The target is a DNA-binding response regulator from Bacillota.

Target sequence: MLSDQACVYDFLFMDIELGSENGIDLGLKIRKKHKNCHIIITSNYTKYLIDGYKVKADRYLLKPISQELFDSEMAPVFREYYAENTTIYDEKISRYRIRLNDIVYIDFFDKNSYLVFDNGKKLKTPYPLYYWEEKLSKEYFARCYKSILVNLNYIDTIVKNDIILVNKQKVPVSRFYRKQFEEKWLENIQRML

Starting minibinder: MVEVRVPDAHLVIERAEGTPGYAVTISPGPAATREDRRTIRNYLPAFQRLFAEITSEAELQRLAARLRGARSLEDLFEIMADHFSRRRR

Backbone model:
């Protein structure tokens, strides 16, 4: 039986076969409690595909699973995991390490940049926006406005000139940055697929 | 070739090159949310394997007819999952 101790793992592999409907119920319980756990379902059967969708499994692997299939299917899952756990440290910003993916966008205002987080918290930094643009040039951030660098992983959709974020906040995209921003966003989507 | 466009997804099915069976792709549509994009990433590979096992054009056309009635990514997924859950493996 899974417990709070089982939820300390970053990954959960669930083998689901006929007569094991309890695995899906367990997956639902884990998802309610730990929204960020990566759940991988393995099964001989397709009948659990909808259930895997409901638990928001990261992968549904149909048996037989060769090493080649496992490696190819899991590569994007591991890439996302490593990206989620990238941190930066700068004592001029915080005494704690900051998870890069917790930053929703970076806003430059009144001579300072601000790291804006999903919970609405902001951390002031002494750096201009071009510092962050250069530092994060290989990461999942893109310039969308003169004063804004947005985390591409938080984009829900774009409506006209507004980027709609998963937390329902809106940030603008200017005409000047639109083409290059959309190119980076499409690249980020394709990299994740 | 079967092509279905819904607000949050674009599905394409075509004969696989060099093998019997079919290749399926699903890409995010203009209304796709971040969760829709994650759903595509997480489940498309399973469906790619299942479509590769379809050797009957009649089976594909029956599935395609149902898919053309879809209004969303969720509909596409439910139709495909339902189809393959009834198909003997």
């Amino acid at each position: 039986m899974l417990s709070d101790q089982a939820c300390v793992y970053d990954f959960l592999f669930m083998d689901i076969e006929l007569g094991s409907e309890n695995g899906i119920d367990l997956g639902l319980k884990i998802r309610k409690k730990h929204k960020n756990c990566h759940i991988i379902i393995t099964s001989n059967y397709t009948k659990y595909l909808i259930d895997g969708y409901k638990v928001k499994a990261d992968r549904y692997l149909l048996k037989p699973i060769s090493q080649e299939l496992f490696d190819s299917e899991m590569a994007p899952v591991f890439r996302e995991y490593y990206a989620e756990n990238t941190t930066i440290y700068d004592e001029k910003i915080s005494r704690y390490r900051i998870r890069l993916n917790d930053i929703v966008y970076i806003d430059f205002f009144d001579k300072n940049s601000y790291l804006v987080f999903d919970n609405g918290k902001k951390l002031k930094t002494p750096y201009p926006l071009y510092y962050w643009e250069e530092k994060l040039s290989k990461e999942y951030f893109a310039r969308c406005y003169k004063s804004i660098l947005v985390n591409l992983n938080y984009i829900d959709t774009i409506v006209k000139n507004d980027i709609i974020l998963v937390n329902k906040q809106k940030v603008p995209v200017s005409r000047f940055y639109r083409k290059q921003f959309e190119e980076k966003w499409l690249e980020n989507i394709q990299r994740m697929l | 070739m079967v092509e279905v466009r819904v607000p949050d997804a674009h599905l394409v099915i075509e004969r696989a090159e060099g093998t019997p069976g079919y290749a399926v792709t699903i890409s995010p549509g203009p209304a796709a949310t971040r969760e829709d994009r994650r759903t595509i990433r997480n489940y498309l590979p399973a469906f790619q394997r299942l479509f590769a096992e379809i050797t009957s054009e009649a089976e594909l056309q029956r599935l395609a007819a149902r898919l053309r009635g879809a209004r969303s990514l969720e509909d596409l997924f439910e139709i495909m999952a339902d189809h393959f859950s009834r198909r003997r493996r």

Every structure and outcome here comes from computation, and none has been measured at the bench.

## Design 1: E74V+S85D

We begin with E74V+S85D, both in the binder's third helix. Glu74 only grazes target Tyr53, while Ser85 rests against target Lys47 and hydrogen-bonds through its backbone to target Thr46.

The short version for this pair is likely no change in predicted binding. Val74 stays marginal, and Asp85 keeps the lysine contact without the hydrogen bond. Putting an acid beside that lysine brings no evident gain, so the starting sequence remains our working design.

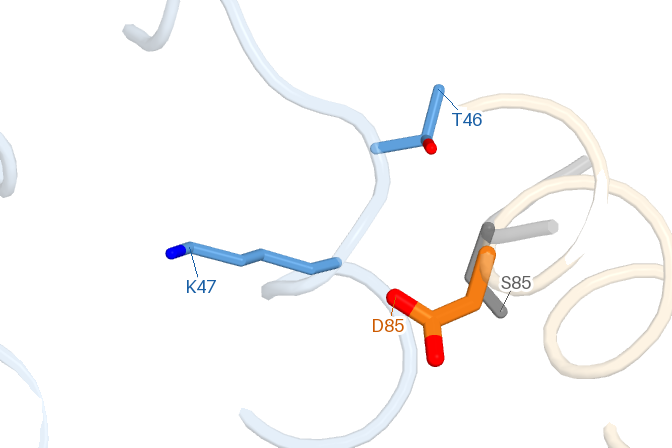
S85D beside target Thr46 and Lys47, with the old side chain in gray, the new one in orange and target residues in blue. In every panel, a dashed line is a polar contact in that particular model; the text counts only contacts that most of the models share.

## Design 2: E74S

Now take E74S alone, shortening the binder glutamate that brushes target Tyr53.

The verdict on E74S is unchanged predicted binding. The serine makes no lasting contact with the target, which suggests that the glutamate contributes little. We keep Glu74.

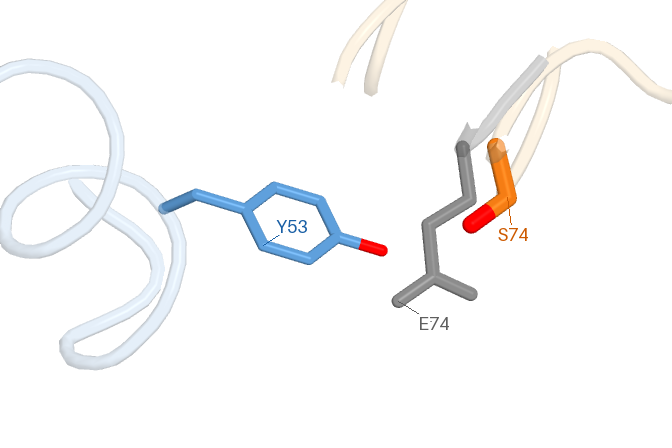
E74S, shown with target Tyr53.

## Design 3: T33S

T33S removes a methyl group in the loop before the binder's first helix, where Thr33 leans on target Asp156.

In the modelled complex, T33S is an affinity-neutral change. Serine hardly reaches the aspartate, so the closer contact seems dispensable. The working design stays as it is.

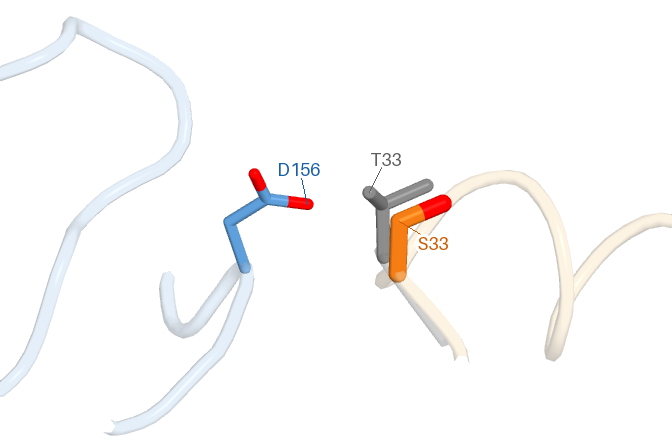
T33S next to target Asp156.

## Design 4: T39A+P45G

Moving into the binder's first helix, we have T39A+P45G. Thr39 lies against target Tyr53, and Pro45 against target Glu73.

With T39A+P45G, the binder likely ranks above the working design in predicted binding. Ala39 keeps the tyrosine contact, Gly45 only skims the glutamate, and binder Arg38 loses its salt bridge to target Asp58. Those contacts don't explain a gain. Alanine suits a helix better than threonine, and removing proline may ease strain, but we can't separate the two. Both substitutions carry forward.

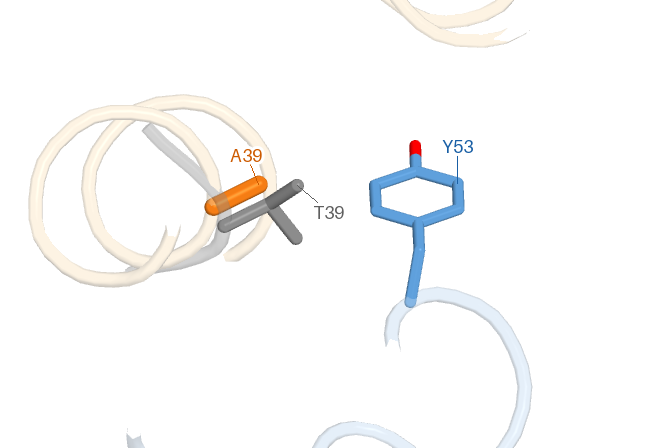
T39A alongside target Tyr53.

## Design 5: E35I

Near the start of that helix, E35I replaces a glutamate that forms a salt bridge with target Lys56.

Predicted binding after E35I is worse than that of the working design. Isoleucine makes only glancing contact with target Lys56 and Asp156. Binder Arg38 regains its bridge to target Asp58, and binder Ala81 meets target Leu49, but apparently this doesn't offset placing a hydrocarbon among charged groups. Glu35 stays.

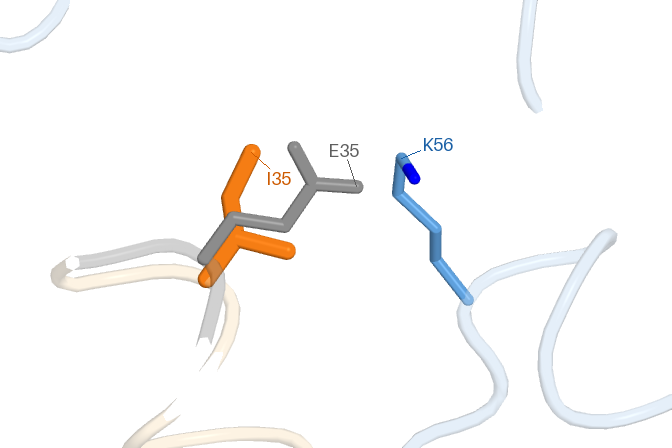
E35I, shown with target Lys56.

## Design 6: P28I

P28I takes us to the binder's third strand, where Pro28 now just brushes target Ile189 and Leu193.

Honestly, the P28I mutant looks like a wash in the predictions. Isoleucine retains only a faint contact with target Ile189, so this position probably lies too far out to use the hydrophobic surface. We leave the proline in place.

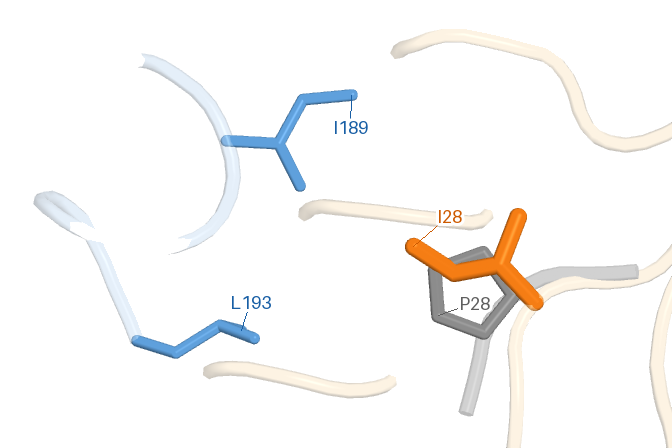
P28I near target Ile189 and Leu193.

## Design 7: R49Y+F77W

R49Y+F77W changes two binder helices. In the first helix, Arg49 hydrogen-bonds to the backbone of target Leu62 and touches target Leu69. In the third, Phe77 sits against target Tyr53.

The short version here is that the prediction points to worse binding. The binder shifts its pose, with Tyr49 meeting target Leu49 and Trp77 still on target Tyr53. Some new contacts form, but binder Glu35 loses its salt bridge, Ala39 its tyrosine contact, and Asn42 its bond to the backbone of target Ala57. Either new ring might be displacing the binder, and we keep neither.

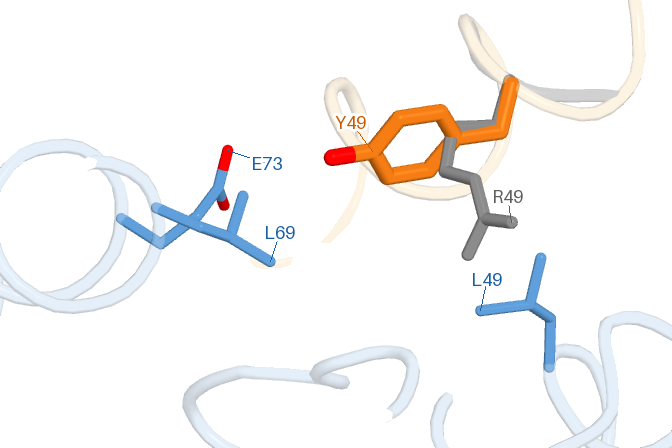
R49Y with target Leu49, Leu69 and Glu73, the old binder laid onto the new pose.

## Design 8: R41D+A46K

R41D+A46K alters charge along the binder's first helix. Arg41 forms a salt bridge with target Glu80, touches target Met192 and Leu193, and bonds through its backbone to target Arg59, a nearby like charge. Ala46 lightly contacts target Leu49, Tyr60 and Leu62.

The verdict is sharply reduced predicted binding. No reliable pose emerges, so we have no new contacts to read. Aspartate could repel target Glu80, and lysine could force a charge into a hydrophobic patch. Either might suffice, and both are dropped.

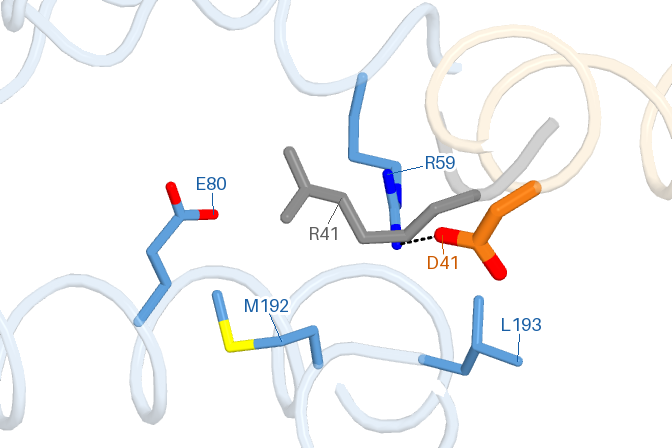
R41D with target Arg59, Glu80, Met192 and Leu193.

## Design 9: R34D

R34D reverses a charge at the start of the binder's first helix. Arg34 hydrogen-bonds to the backbone of target Asn153, lies against target Val166, and uses its own backbone to bond with target Asp156.

For the binder in its computed complex, R34D is a strongly affinity-reducing change. Asp34 holds no stable contact. Binder Thr33 also leaves target Asp156, and binder Arg37 loses its bonds to the backbone of target Ile155 and Asp156. A short acid beside the target's aspartate plausibly loosens this whole region. We keep Arg34.

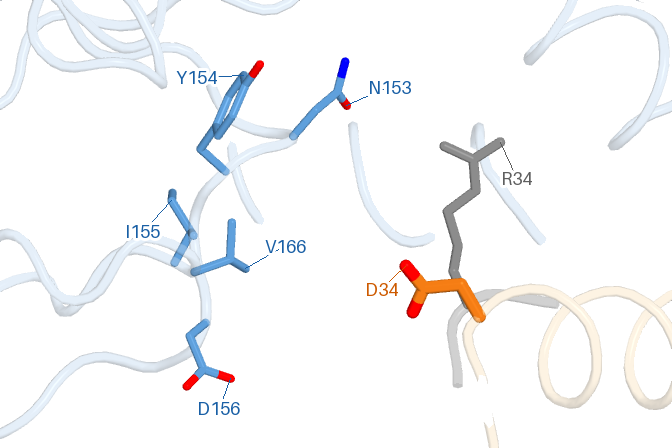
R34D with target Asn153, Tyr154, Ile155, Asp156 and Val166.

## Design 10: V24P+A46V

Consider V24P+A46V. Binder Val24, in the third strand, has no persistent target contact, while Ala46, in the first helix, scarcely reaches target Leu49, Tyr60 and Leu62.

With this pair, the binder is predicted to rank far above the working design. Val46 now nestles against both leucines, and Pro24 remains out of contact. Binder Arg38 recovers its bridge to target Asp58, while binder Arg49 loses its bond to target Leu62. Better filling of the hydrophobic patch is the likely reason, although an indirect contribution from the proline can't be excluded. Both substitutions join the working design.

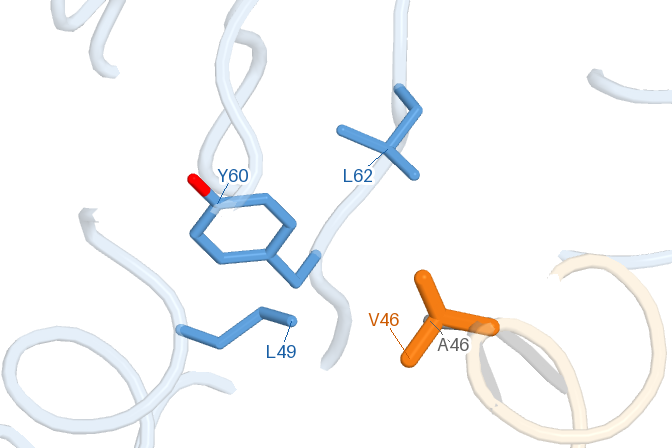
A46V among target Leu49, Tyr60 and Leu62.

## Design 11: R34T+F84E

R34T+F84E revisits binder Arg34, with its contacts to target Asn153, Asp156 and Val166. It also replaces Phe84 in the third helix, whose backbone bonds to target Thr46.

Computed binding after these substitutions is worse than that of the working design. Thr34 bonds to the backbone of target Ile155 and Asp156, but binder Arg37 loses its bonds there, and binder Arg38 its bridge to target Asp58. Glu84 touches target Thr46 without the hydrogen bond. Both replacements of Arg34 disturb Arg37, hinting that the arginines work together, though Glu84 may share the blame. Neither substitution is kept.

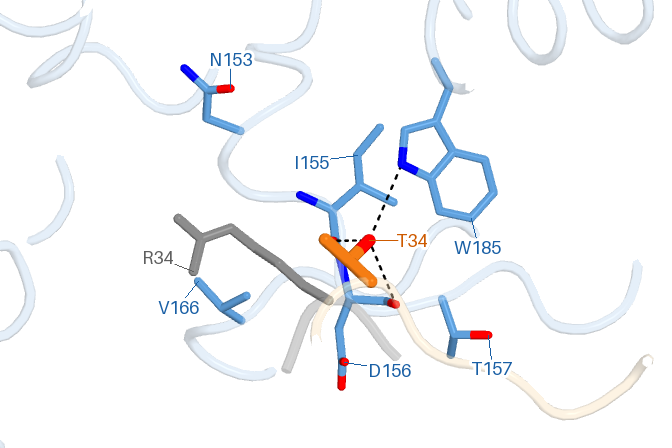
R34T with target Asn153, Ile155, Asp156, Thr157, Val166 and Trp185.

## Design 12: Y43F

Y43F removes a hydroxyl from the binder's first helix. Tyr43 sits among target Leu49, Gly52, Tyr53 and Tyr60, and hydrogen-bonds to the target backbone at Gly52 and Tyr53.

Honestly, the Y43F mutant looks like an improvement in predicted binding. Phenylalanine fits against target Gly52, Tyr53, Ala57 and Tyr60. Binder Arg49 regains its bond to target Leu62, and binder Arg88 reaches target Thr46. Burying a hydroxyl means stripping away its water, and perhaps its hydrogen bonds don't repay that cost here. Phe43 carries forward.

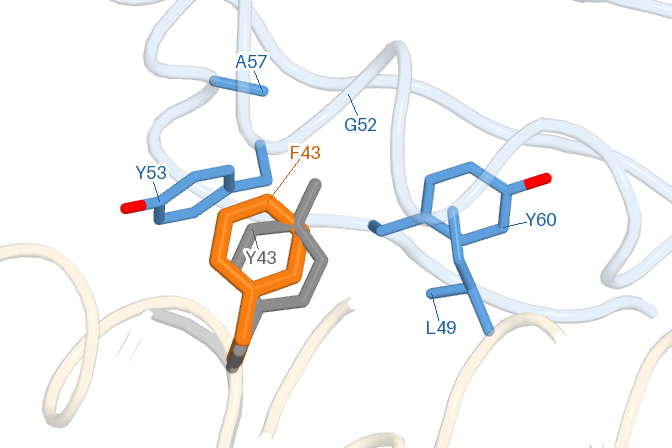
Y43F among target Leu49, Gly52, Tyr53, Ala57 and Tyr60.

## Design 13: N42E

Next door, N42E swaps an amide for a longer acid. Binder Asn42 hydrogen-bonds to target Arg59 and the backbone of target Ala57, while resting on target Asp58.

The short version for N42E is much worse expected binding. Glutamate still touches all three and gains a backbone-to-backbone bond with target Tyr60, but the original hydrogen bonds vanish. Among other rearrangements, binder Arg38 loses its bridge to target Glu80. Glutamate's side chain can't donate a hydrogen bond as the amide does, and its charge probably sits badly beside target Asp58. Asn42 stays.

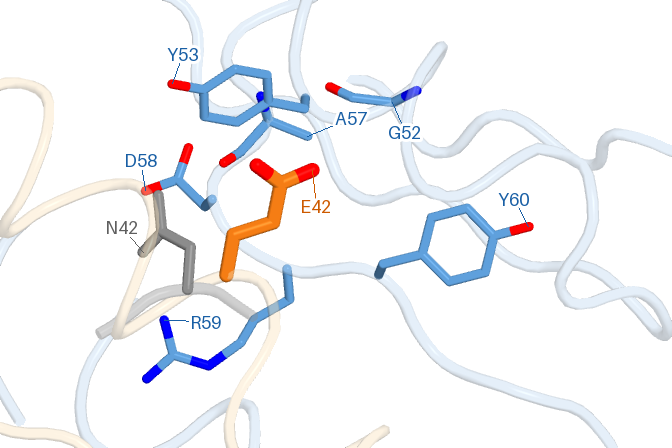
N42E with target Gly52, Tyr53, Ala57, Asp58, Arg59 and Tyr60.

## Design 14: F43I

F43I puts a branched aliphatic side chain where the binder's ring meets target Gly52, Tyr53, Ala57 and Tyr60.

The verdict on F43I is greatly reduced binding in the prediction. Isoleucine trades all those neighbors for target Leu49, and binder Arg88 leaves target Thr46. Being hydrophobic is apparently not enough, and the site seems to need the reach and flat face of a ring. We retain Phe43.

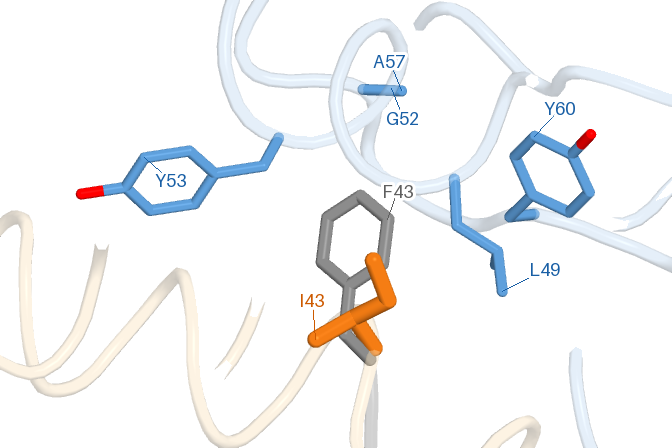
F43I with target Leu49, Gly52, Tyr53, Ala57 and Tyr60.

## Design 15: I40Q+E74L

I40Q+E74L makes one binder position more polar and another less so. Ile40, in the first helix, grazes target Leu193, and Glu74 now rests against target Tyr53.

In the modelled complex, this variant is affinity-neutral. Gln40 has no consistent partner, Leu74 maintains the tyrosine contact, and binder Ala81 picks up target Leu49. Both substituted positions look tolerant, although opposing effects could cancel. The working design is unchanged.

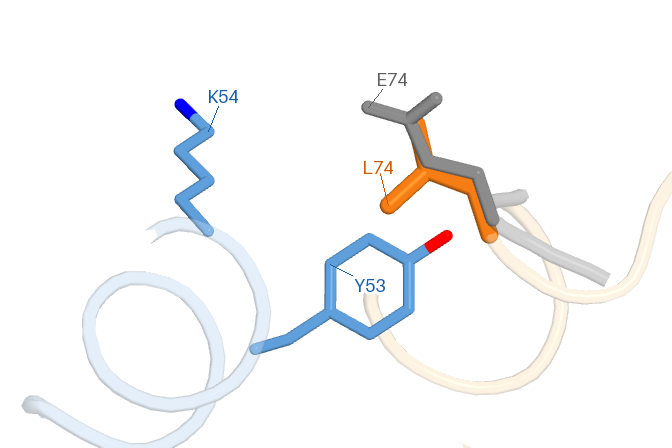
E74L beside target Tyr53 and Lys54.

## Design 16: L50M+E74M

L50M+E74M introduces two methionines. Binder Leu50, in the first helix, contacts target Thr46 and Leu62, while binder Glu74 contacts target Tyr53.

With L50M+E74M, the binder likely ranks below the working design in predicted affinity. Each methionine keeps its predecessor's partners, while binder Ala81 gains target Leu49 and binder Arg88 loses target Thr46. The contacts offer no clear explanation. Since position 74 has tolerated other side chains, suspicion falls on the more flexible Met50, but nothing isolates it. We keep neither.

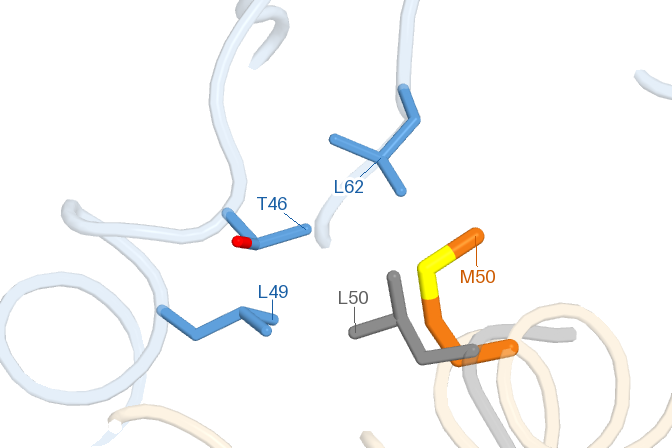
L50M with target Thr46, Leu49 and Leu62.

## Design 17: F47N

F47N places a small amide in the binder's first helix, where Phe47 lies against target Leu49.

Predicted binding after F47N is far worse than that of the working design. Asparagine finds no stable contact, binder Phe43 loses target Tyr60, and binder Arg88 loses target Thr46. The ring probably both covers the leucine and helps seat its neighbors. Phe47 stays.

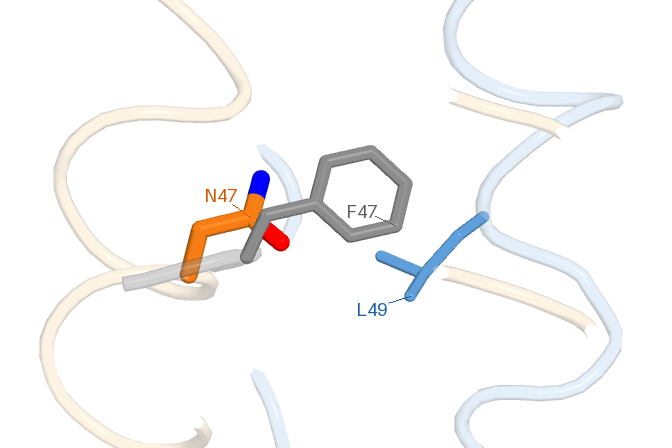
F47N, shown with target Leu49.

## What the predictions favor

The best design overall is design 12, carrying V24P+T39A+Y43F+P45G+A46V. Its predicted binding is far better than that of the start, and its interface is modelled with confidence.

Final sequence: MVEVRVPDAHLVIERAEGTPGYAPTISPGPAATREDRRAIRNFLGVFQRLFAEITSEAELQRLAARLRGARSLEDLFEIMADHFSRRRR

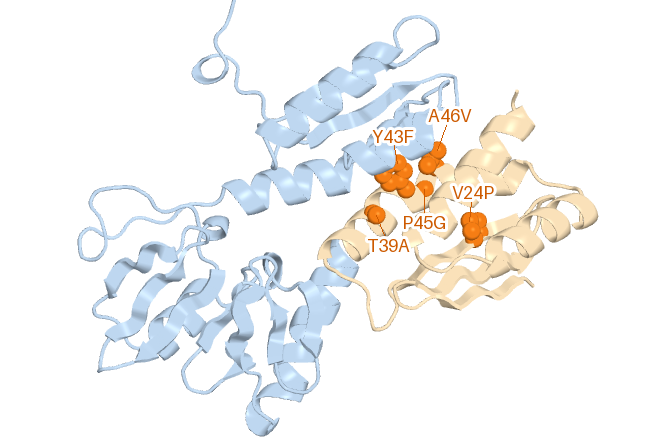
The whole final complex, with the target in pale blue, the binder in pale orange and side chains that differ from the start as orange spheres.

So what does this target want? The predictions favor an interface carried mainly by the binder's first helix, with a hydrophobic face against target Leu49, Tyr53, Tyr60 and Leu62. On the binder, that means phenylalanine at 43, ahead of tyrosine and far ahead of isoleucine, and phenylalanine at 47. Valine at 46 and leucine at 50 also look suitable, though that evidence comes from paired substitutions, as it does for Pro24, Ala39 and Gly45.

Beside that face, the predictions favor keeping the binder's polar network: Arg34 and Arg37 reaching the target backbone, Glu35 near target Lys56, a short neutral amide at 42, and probably Arg41 paired with target Glu80. Binder positions 28, 33, 40, 74 and 85 appear more forgiving. The things to avoid are acids at 34 or 42, a hydrophobic replacement at 35, the paired charge changes at 41 and 46, larger rings together at 49 and 77, and losing the aromatic ring at either 43 or 47.